The target is a BLUF domain-containing protein from Aureimonas.

Target sequence: MLIRLTYASLLAHDCGPTCINDIVALSAPANQSRGITGVLAVDGERVLQILEGPKEAVVQLYEHIRKDDRHHGVVELDRAIIKAPHFEAWGMVKRSMADAVMLSETL

Starting minibinder: QTKAERYVEFARETLRVEEESARRAGDEAALRRVREEREELDRLAREYRESGDPALKRALIRRFLFNV

Modelled complex:
Amino acid sequence: MLIRLTYASLLAHDCGPTCINDIVALSAPANQSRGITGVLAVDGERVLQILEGPKEAVVQLYEHIRKDDRHHGVVELDRAIIKAPHFEAWGMVKRSMADAVMLSETL
Amino acid sequence: QTKAERYVEFARETLRVEEESARRAGDEAALRRVREEREELDRLAREYRESGDPALKRALIRRFLFNV
Repeated sequence: MLIRLTYASLLAHDCGPTCINDIVALSAPANQSRGITGVLAVDGERVLQILEGPKEAVVQLYEHIRKDDRHHGVVELDRAIIKAPHFEAWGMVKRSMADAVMLSETL
Repeated sequence: QTKAERYVEFARETLRVEEESARRAGDEAALRRVREEREELDRLAREYRESGDPALKRALIRRFLFNV
């Protein structure tokens, strides 16, 4: 069963571009091995991420993401059962915040 | 919990973080701005809950959540 999960969070004050990339990089090997795709947008301290994939894989990744001390205020904005992934690109794709917000509103 | 309530929840977390930062810095002007923003957020959230107006949802998303 495939799901799409959207969440937002706030990066810790001292989490710069390298810190953000570490969060994304920590997720990347799990994305590949578990069939997880999606979108990541970062604007200042604000993060929006859309995750798609097998329910158990996405939920496990999200729980790890929630526990990461390098961000806080994590809120799940949406979760839906899907028939097929929307994102054709392999892995996690970075998009502008404007694009990611529009995707989260339309998908 | 409705989707709109989740957007309001994230907006409140954003303001809580801004309040913590302002308190740590001793920035009284910033604390006053956070209080005013929280009052405005509560008003917009109430109006959206009462009317369901899509324009208010867009205002919540763009003004308070993602600055887009």

All structures and outcomes here are computed from predicted interfaces, not measured.

The first design swaps binder arginine 6 to valine and tyrosine 7 to leucine, and its predicted affinity decreases. Both original residues rest against target Leu77, and Arg6 also hydrogen-bonds to the backbone of target Glu76, which a valine side chain cannot do. The variant has no reliable placement, so the starting sequence stays as the working design.

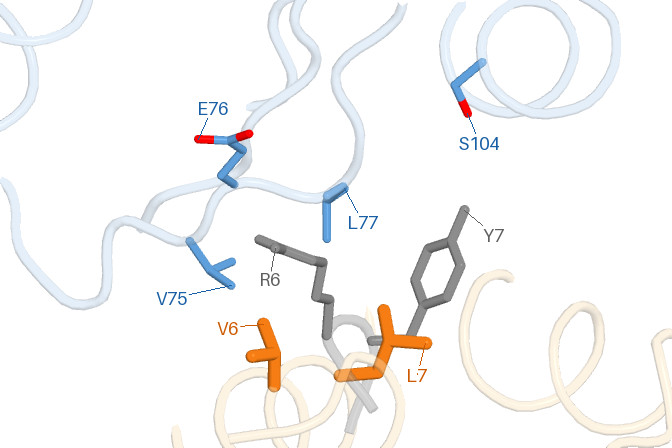
Arginine 6 to valine and tyrosine 7 to leucine near target Glu76 and Leu77, with old side chains gray, new ones orange and target residues blue. Here and below, any dashes link polar atoms that lie close in one sampled model; only those that persist from model to model count as bonds in the text.

Upon swapping arginine 6 to tyrosine and isoleucine 61 to tyrosine, the complex is predicted to form less readily. Rigid rings may be poor substitutes for Arg6's flexible reach and Ile61's fit against target Glu105, but the pose is too uncertain to tell.

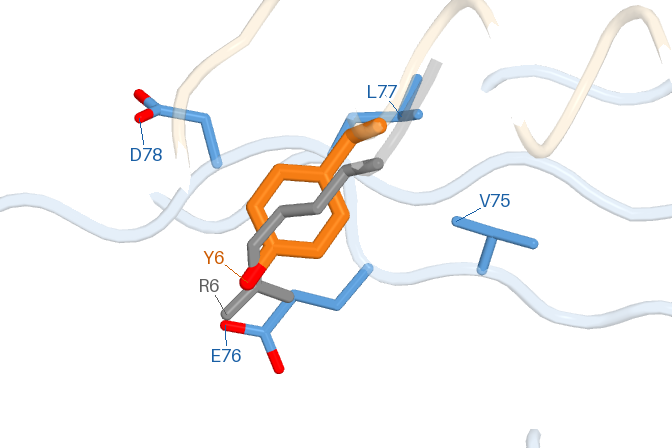
Arginine 6 to tyrosine beside target Glu76 and Leu77.

With glutamate 13 to leucine and phenylalanine 64 to methionine introduced, predicted affinity holds steady. Leu13 keeps the contact with target Gly73, while Met64 reaches target Leu77 and bonds through its backbone to target Arg46. Binder Leu65 loses its own bond to that arginine, and target Glu105 changes partners. Gains and losses seem to cancel, and neither swap is kept.

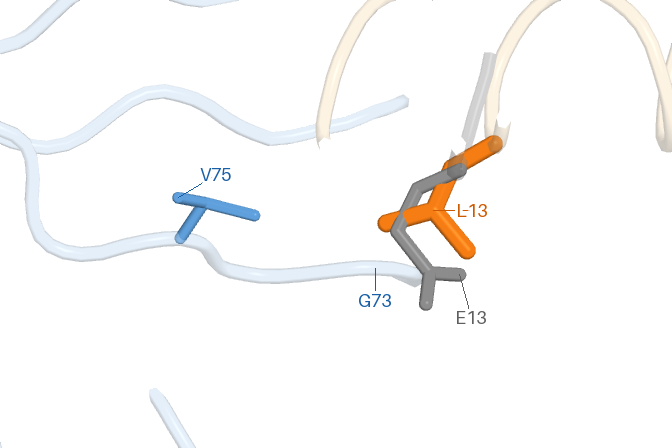
Glutamate 13 to leucine beside target Gly73 and Val75.

Swapping phenylalanine 10 to asparagine and isoleucine 61 to glutamine sharply decreases modelled affinity. In the working design, Phe10 extends from helix 1 to cover target Ala8, Ser9, Leu10 and Val75. A small amide probably suits this largely nonpolar patch poorly, though no dependable pose emerges and Gln61 may share the blame.

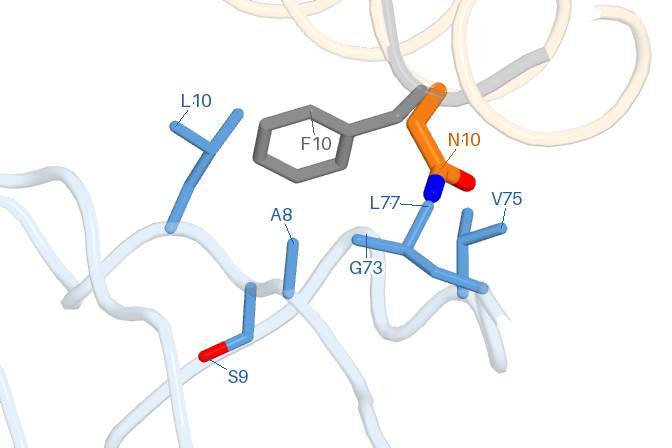
Phenylalanine 10 to asparagine, overlaid on the earlier pose, near target Ala8, Leu10 and Val75.

After phenylalanine 10 to leucine and phenylalanine 64 to asparagine, the complex is expected to form less readily, and its geometry is uncertain. Leucine stays hydrophobic but offers less surface than the ring. Binder Phe64 only grazes target Arg46, yet its replacement could matter too.

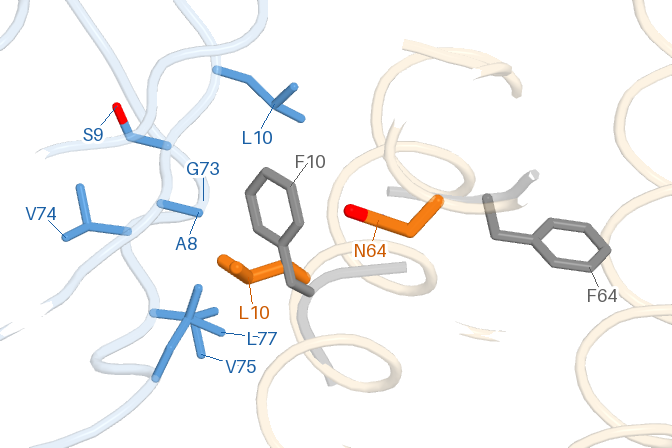
Phenylalanine 10 to leucine and phenylalanine 64 to asparagine, overlaid on the earlier pose, with target Leu10, Val75 and Leu77.

With valine 17 to isoleucine and lysine 57 to phenylalanine, computed affinity stays about level. Ile17 touches target Leu10 and His72 just as valine does, and position 57 has no lasting contact either way. Binder Lys3 and Tyr7 gain hydrogen bonds to target Ser104 without evident benefit, so the working design stands.

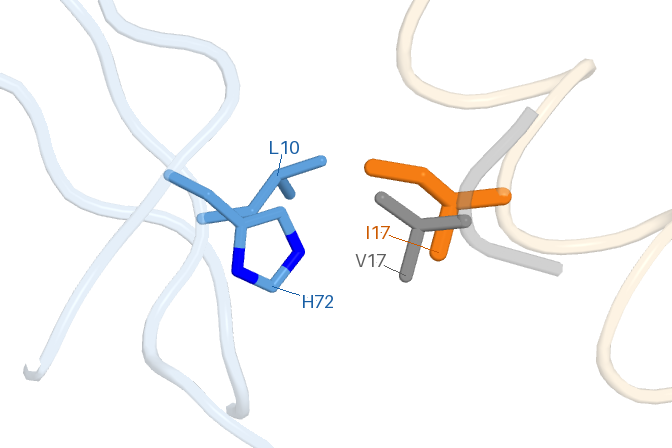
Valine 17 to isoleucine beside target Leu10 and His72.

The design carrying glutamate 18 to leucine and leucine 65 to aspartate has lower predicted affinity. Removing Glu18 should relieve repulsion from target Glu45, but Asp65 puts a charged, poor helix former where the binder's backbone bonds to target Arg46. That cost may dominate, though there is no trustworthy pose to check.

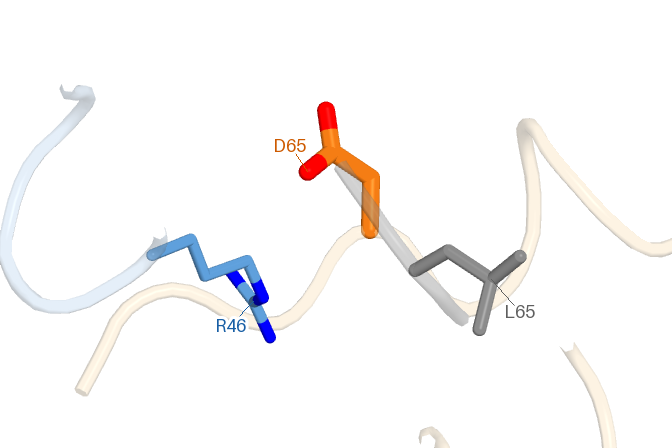
Leucine 65 to aspartate, overlaid on the earlier pose, near target Arg46.

Upon swapping tyrosine 7 to asparagine and valine 17 to methionine, the modelled complex forms less readily and has no clear arrangement. Asparagine may be too short to replace the ring against target Leu77, or methionine may fit awkwardly by target Leu10 and His72.

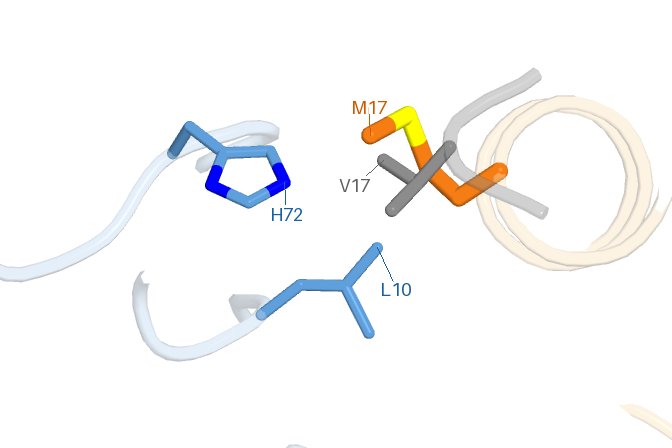
Valine 17 to methionine near target Leu10 and His72.

With leucine 65 to valine and phenylalanine 66 to tryptophan in place, predicted affinity is maintained. Val65 preserves the backbone bond to target Arg46. In the binder's tail, Trp66 retains target Ala8, Leu48, Met97 and Val101 and adds Leu77. Binder Ile61 and Val68 lose packing, however, perhaps offsetting the larger ring. Neither swap carries forward.

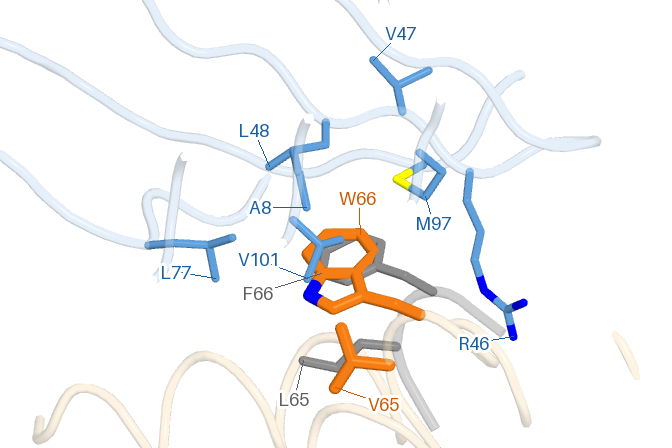
Leucine 65 to valine and phenylalanine 66 to tryptophan among target Arg46, Leu48, Met97 and Val101.

Swapping threonine 14 to valine and alanine 25 to serine increases predicted affinity. Position 14, on helix 1, still lies against target Leu10, and trading a hydroxyl for a methyl plausibly suits that greasy neighbor. Binder Phe66 also gains target Leu77, while Ile61 leaves target Glu105. Position 25 has no persistent contact, but an indirect contribution remains possible. Both swaps enter the working design.

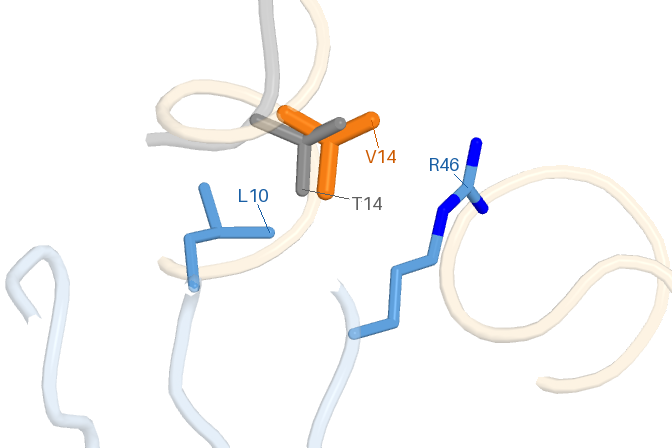
Threonine 14 to valine beside target Leu10 and Arg46.

Following glutamate 9 to aspartate and valine 17 to isoleucine, the complex is predicted to form far less readily. The shorter Asp9 loses glutamate's packing against target Val75, while Ile17 settles on target His72, which valine only brushes in the working design. Since Ile17 is tolerated in an earlier pairing, suspicion falls on aspartate's shorter reach and weaker helix preference.

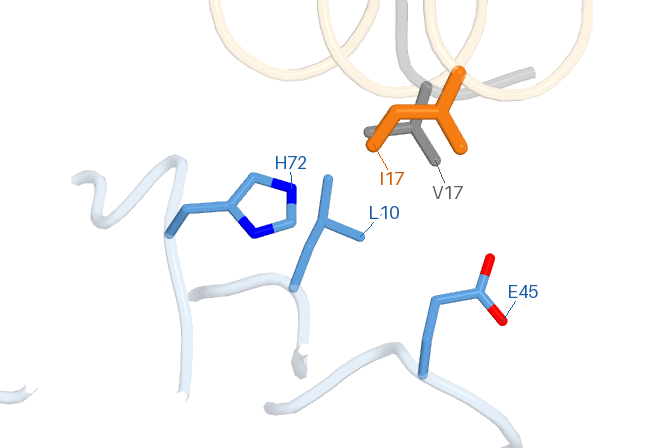
Valine 17 to isoleucine near target Leu10, Glu45 and His72.

With tyrosine 7 to phenylalanine and phenylalanine 10 to tryptophan introduced, computed affinity falls steeply, leaving no convincing pose. Position 7, previously against target Leu77, loses only a hydroxyl. The bulky Trp10 may overfill the space by target Leu10 and Val75, although the effects cannot be separated.

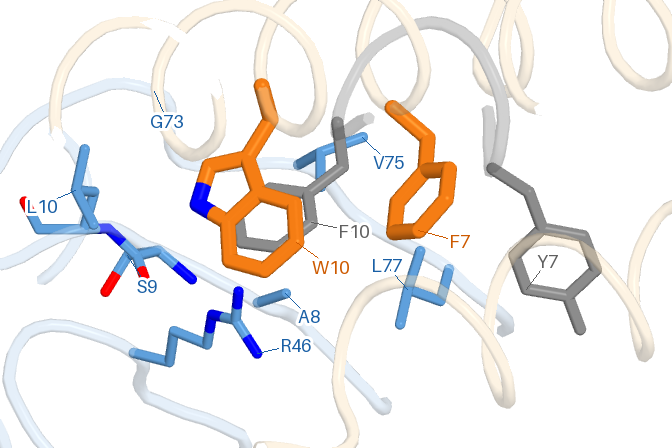
Tyrosine 7 to phenylalanine and phenylalanine 10 to tryptophan near target Leu10, Val75 and Leu77.

The variant with lysine 3 to phenylalanine and arginine 16 to methionine shows a large decrease in predicted affinity and cannot be placed reliably. Lys3 forms a salt bridge with target Asp78 in the working design, whereas Arg16 has no regular partner. Removing positive charges is plausibly costly against this acidic surface.

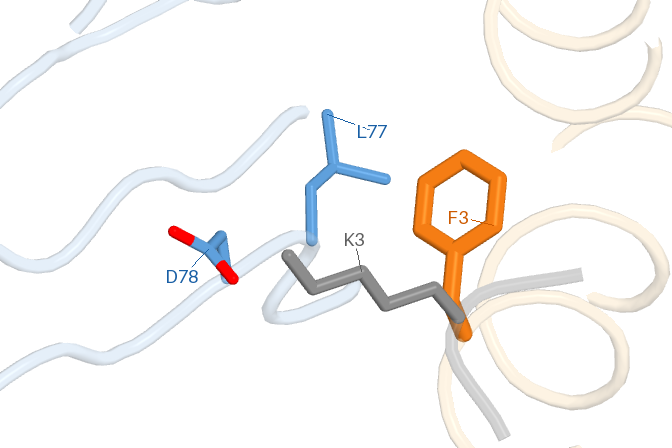
Lysine 3 to phenylalanine beside target Leu77 and Asp78.

Upon swapping lysine 57 to tyrosine and leucine 65 to methionine, both on helix 3, the complex is expected to form more readily. Unlike the unengaged lysine, Tyr57 leans on target Glu105 and hydrogen-bonds to it. Met65 trades the backbone bond to target Arg46 for packing against target Ala8, Leu48 and Met97, probably helped by its flexible, unbranched chain.

The pose shifts as well. Binder Phe66 gives up target Ala8 and Leu48, Arg62 loses its salt bridge to target Glu105, and Lys3 gains hydrogen bonds to target Ser104. Either swap could drive the gain, and both join the working design.

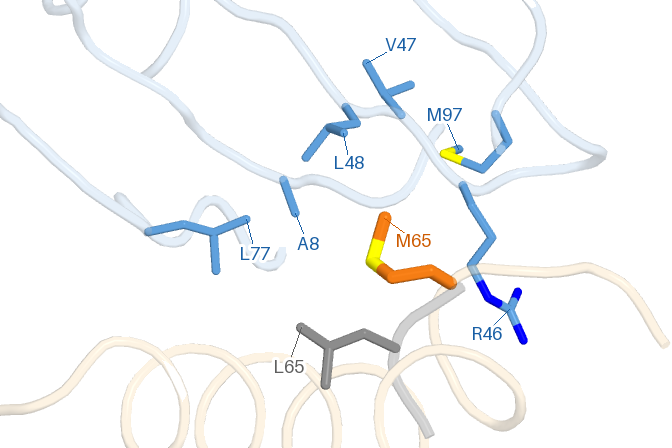
Leucine 65 to methionine among target Ala8, Arg46, Leu48 and Met97.

With arginine 6 to lysine and phenylalanine 10 to histidine, modelled affinity drops sharply and the binder's position becomes uncertain. Lysine keeps the charge but may miss arginine's bond to the target Glu76 backbone. Histidine keeps a ring, but a smaller, more polar one that probably covers target Leu10 and Val75 less well.

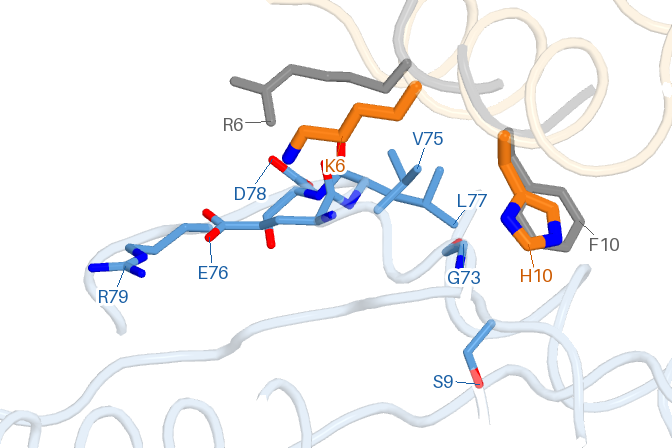
Arginine 6 to lysine and phenylalanine 10 to histidine, overlaid on the earlier pose, near target Val75, Glu76 and Leu77.

Swapping valine 17 to histidine and arginine 62 to tyrosine raises predicted affinity. His17 keeps valine's contacts with target Leu10 and His72, extends to target His13 and Glu45, and hydrogen-bonds to Glu45 and His72. Imidazole can both donate and accept, which seems to suit these polar loops. Position 62 stays off the target, making His17 the likelier cause. The working design takes both swaps.

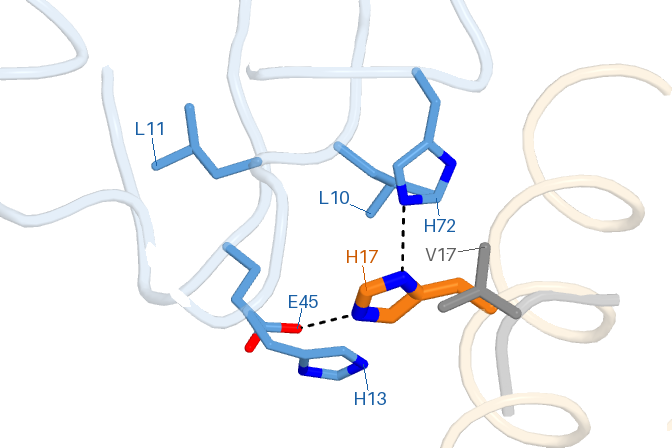
Valine 17 to histidine among target Leu10, His13, Glu45 and His72.

After glutamate 13 to lysine and phenylalanine 66 to tyrosine, the complex is computed to form less readily. Lys13 keeps target Gly73 and adds Val75, but Tyr66 loses target Val101, and binder His17 loses its bond to target His72. The added hydroxyl may suit the nonpolar helix face poorly, or Lys13 may disturb His17 a turn away.

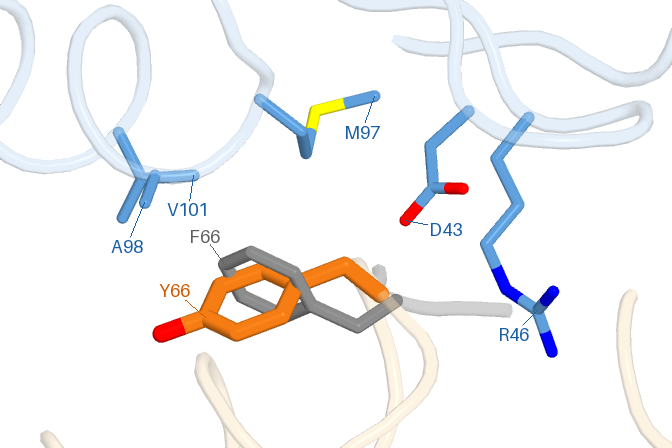
Phenylalanine 66 to tyrosine near target Met97, Ala98 and Val101.

With isoleucine 61 to leucine and methionine 65 to isoleucine introduced, predicted affinity falls. Leu61 preserves the contacts with target Val101 and Glu105. Ile65, though, abandons target Ala8, Leu48 and Met97 and reverts to the backbone bond with target Arg46. Leucine and valine behave likewise at 65, suggesting that branched side chains struggle to reach this patch.

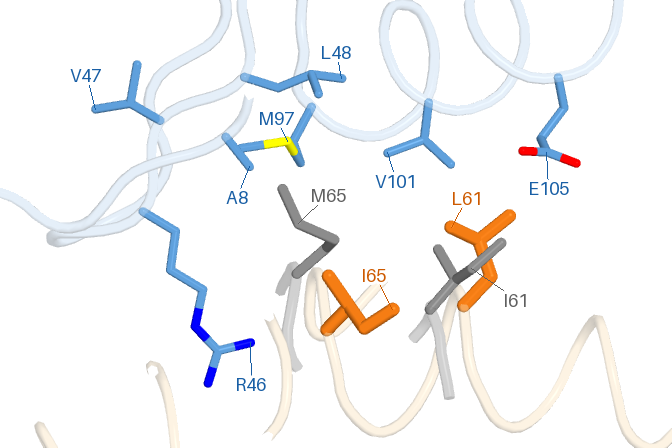
Isoleucine 61 to leucine and methionine 65 to isoleucine near target Leu48, Met97, Val101 and Glu105.

The design with tyrosine 7 to valine and histidine 17 to tyrosine has decreased predicted affinity. Val7 scarcely reaches target Leu77, where the ring had rested. Tyr17 gains a hydrogen bond to target His13 but loses histidine's bonds to target Glu45 and His72. Either loss could explain the result.

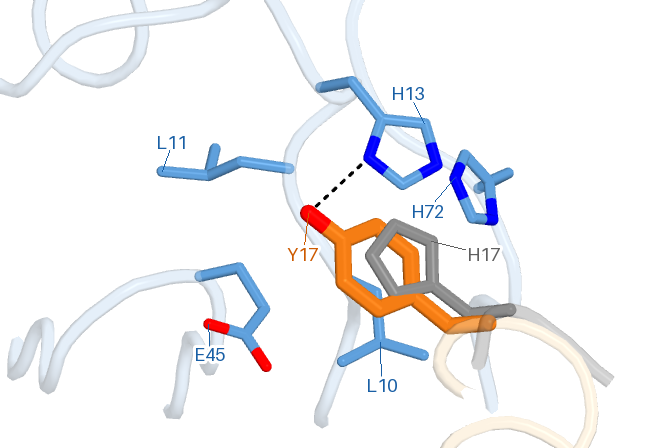
Histidine 17 to tyrosine among target His13, Glu45 and His72.

The best design overall carries Val14, His17, Ser25, Tyr57, Tyr62 and Met65. Its interface is confidently modelled, and it is predicted to bind far better than the start.

Final sequence: QTKAERYVEFAREVLRHEEESARRSGDEAALRRVREEREELDRLAREYRESGDPALYRALIYRFMFNV

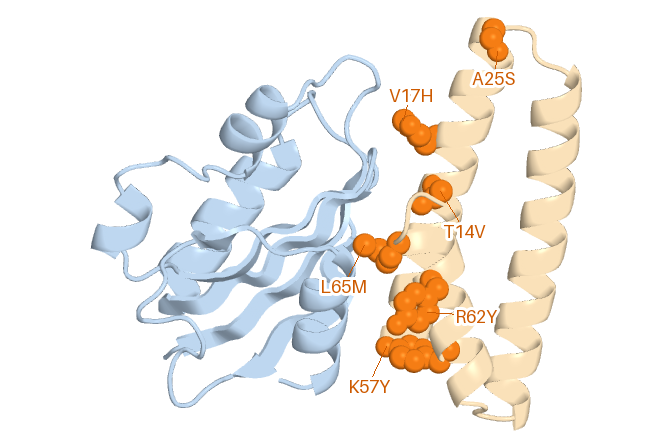
The final complex, with the target pale blue, the binder pale orange and side chains changed from the start as orange spheres.

The predictions favor a binder that covers the target's nonpolar strand surface and makes polar contacts around it. On helix 1, that means Phe10 over target Ala8, Leu10 and Val75, Tyr7 on target Leu77, and a small hydrophobe like Val14 against target Leu10. Around these, Lys3 engages target Ser104 and Glu105, Arg6 bonds to the target Glu76 backbone, Glu9 reaches target Val75, and His17 links target Glu45 and His72.

On helix 3 and the tail, they favor Tyr57 bonding to target Glu105, an aliphatic residue at 61 by target Val101, flexible Met65 against target Ala8, Leu48 and Met97, and a nonpolar ring at 66 on the target's helix.

Since the swaps come in pairs, individual warnings are inferences. Still, the predictions argue against resizing Phe10 or making it polar, replacing Lys3 or Arg6, shortening Tyr7 or Glu9, and putting a branched or acidic side chain at binder position 65.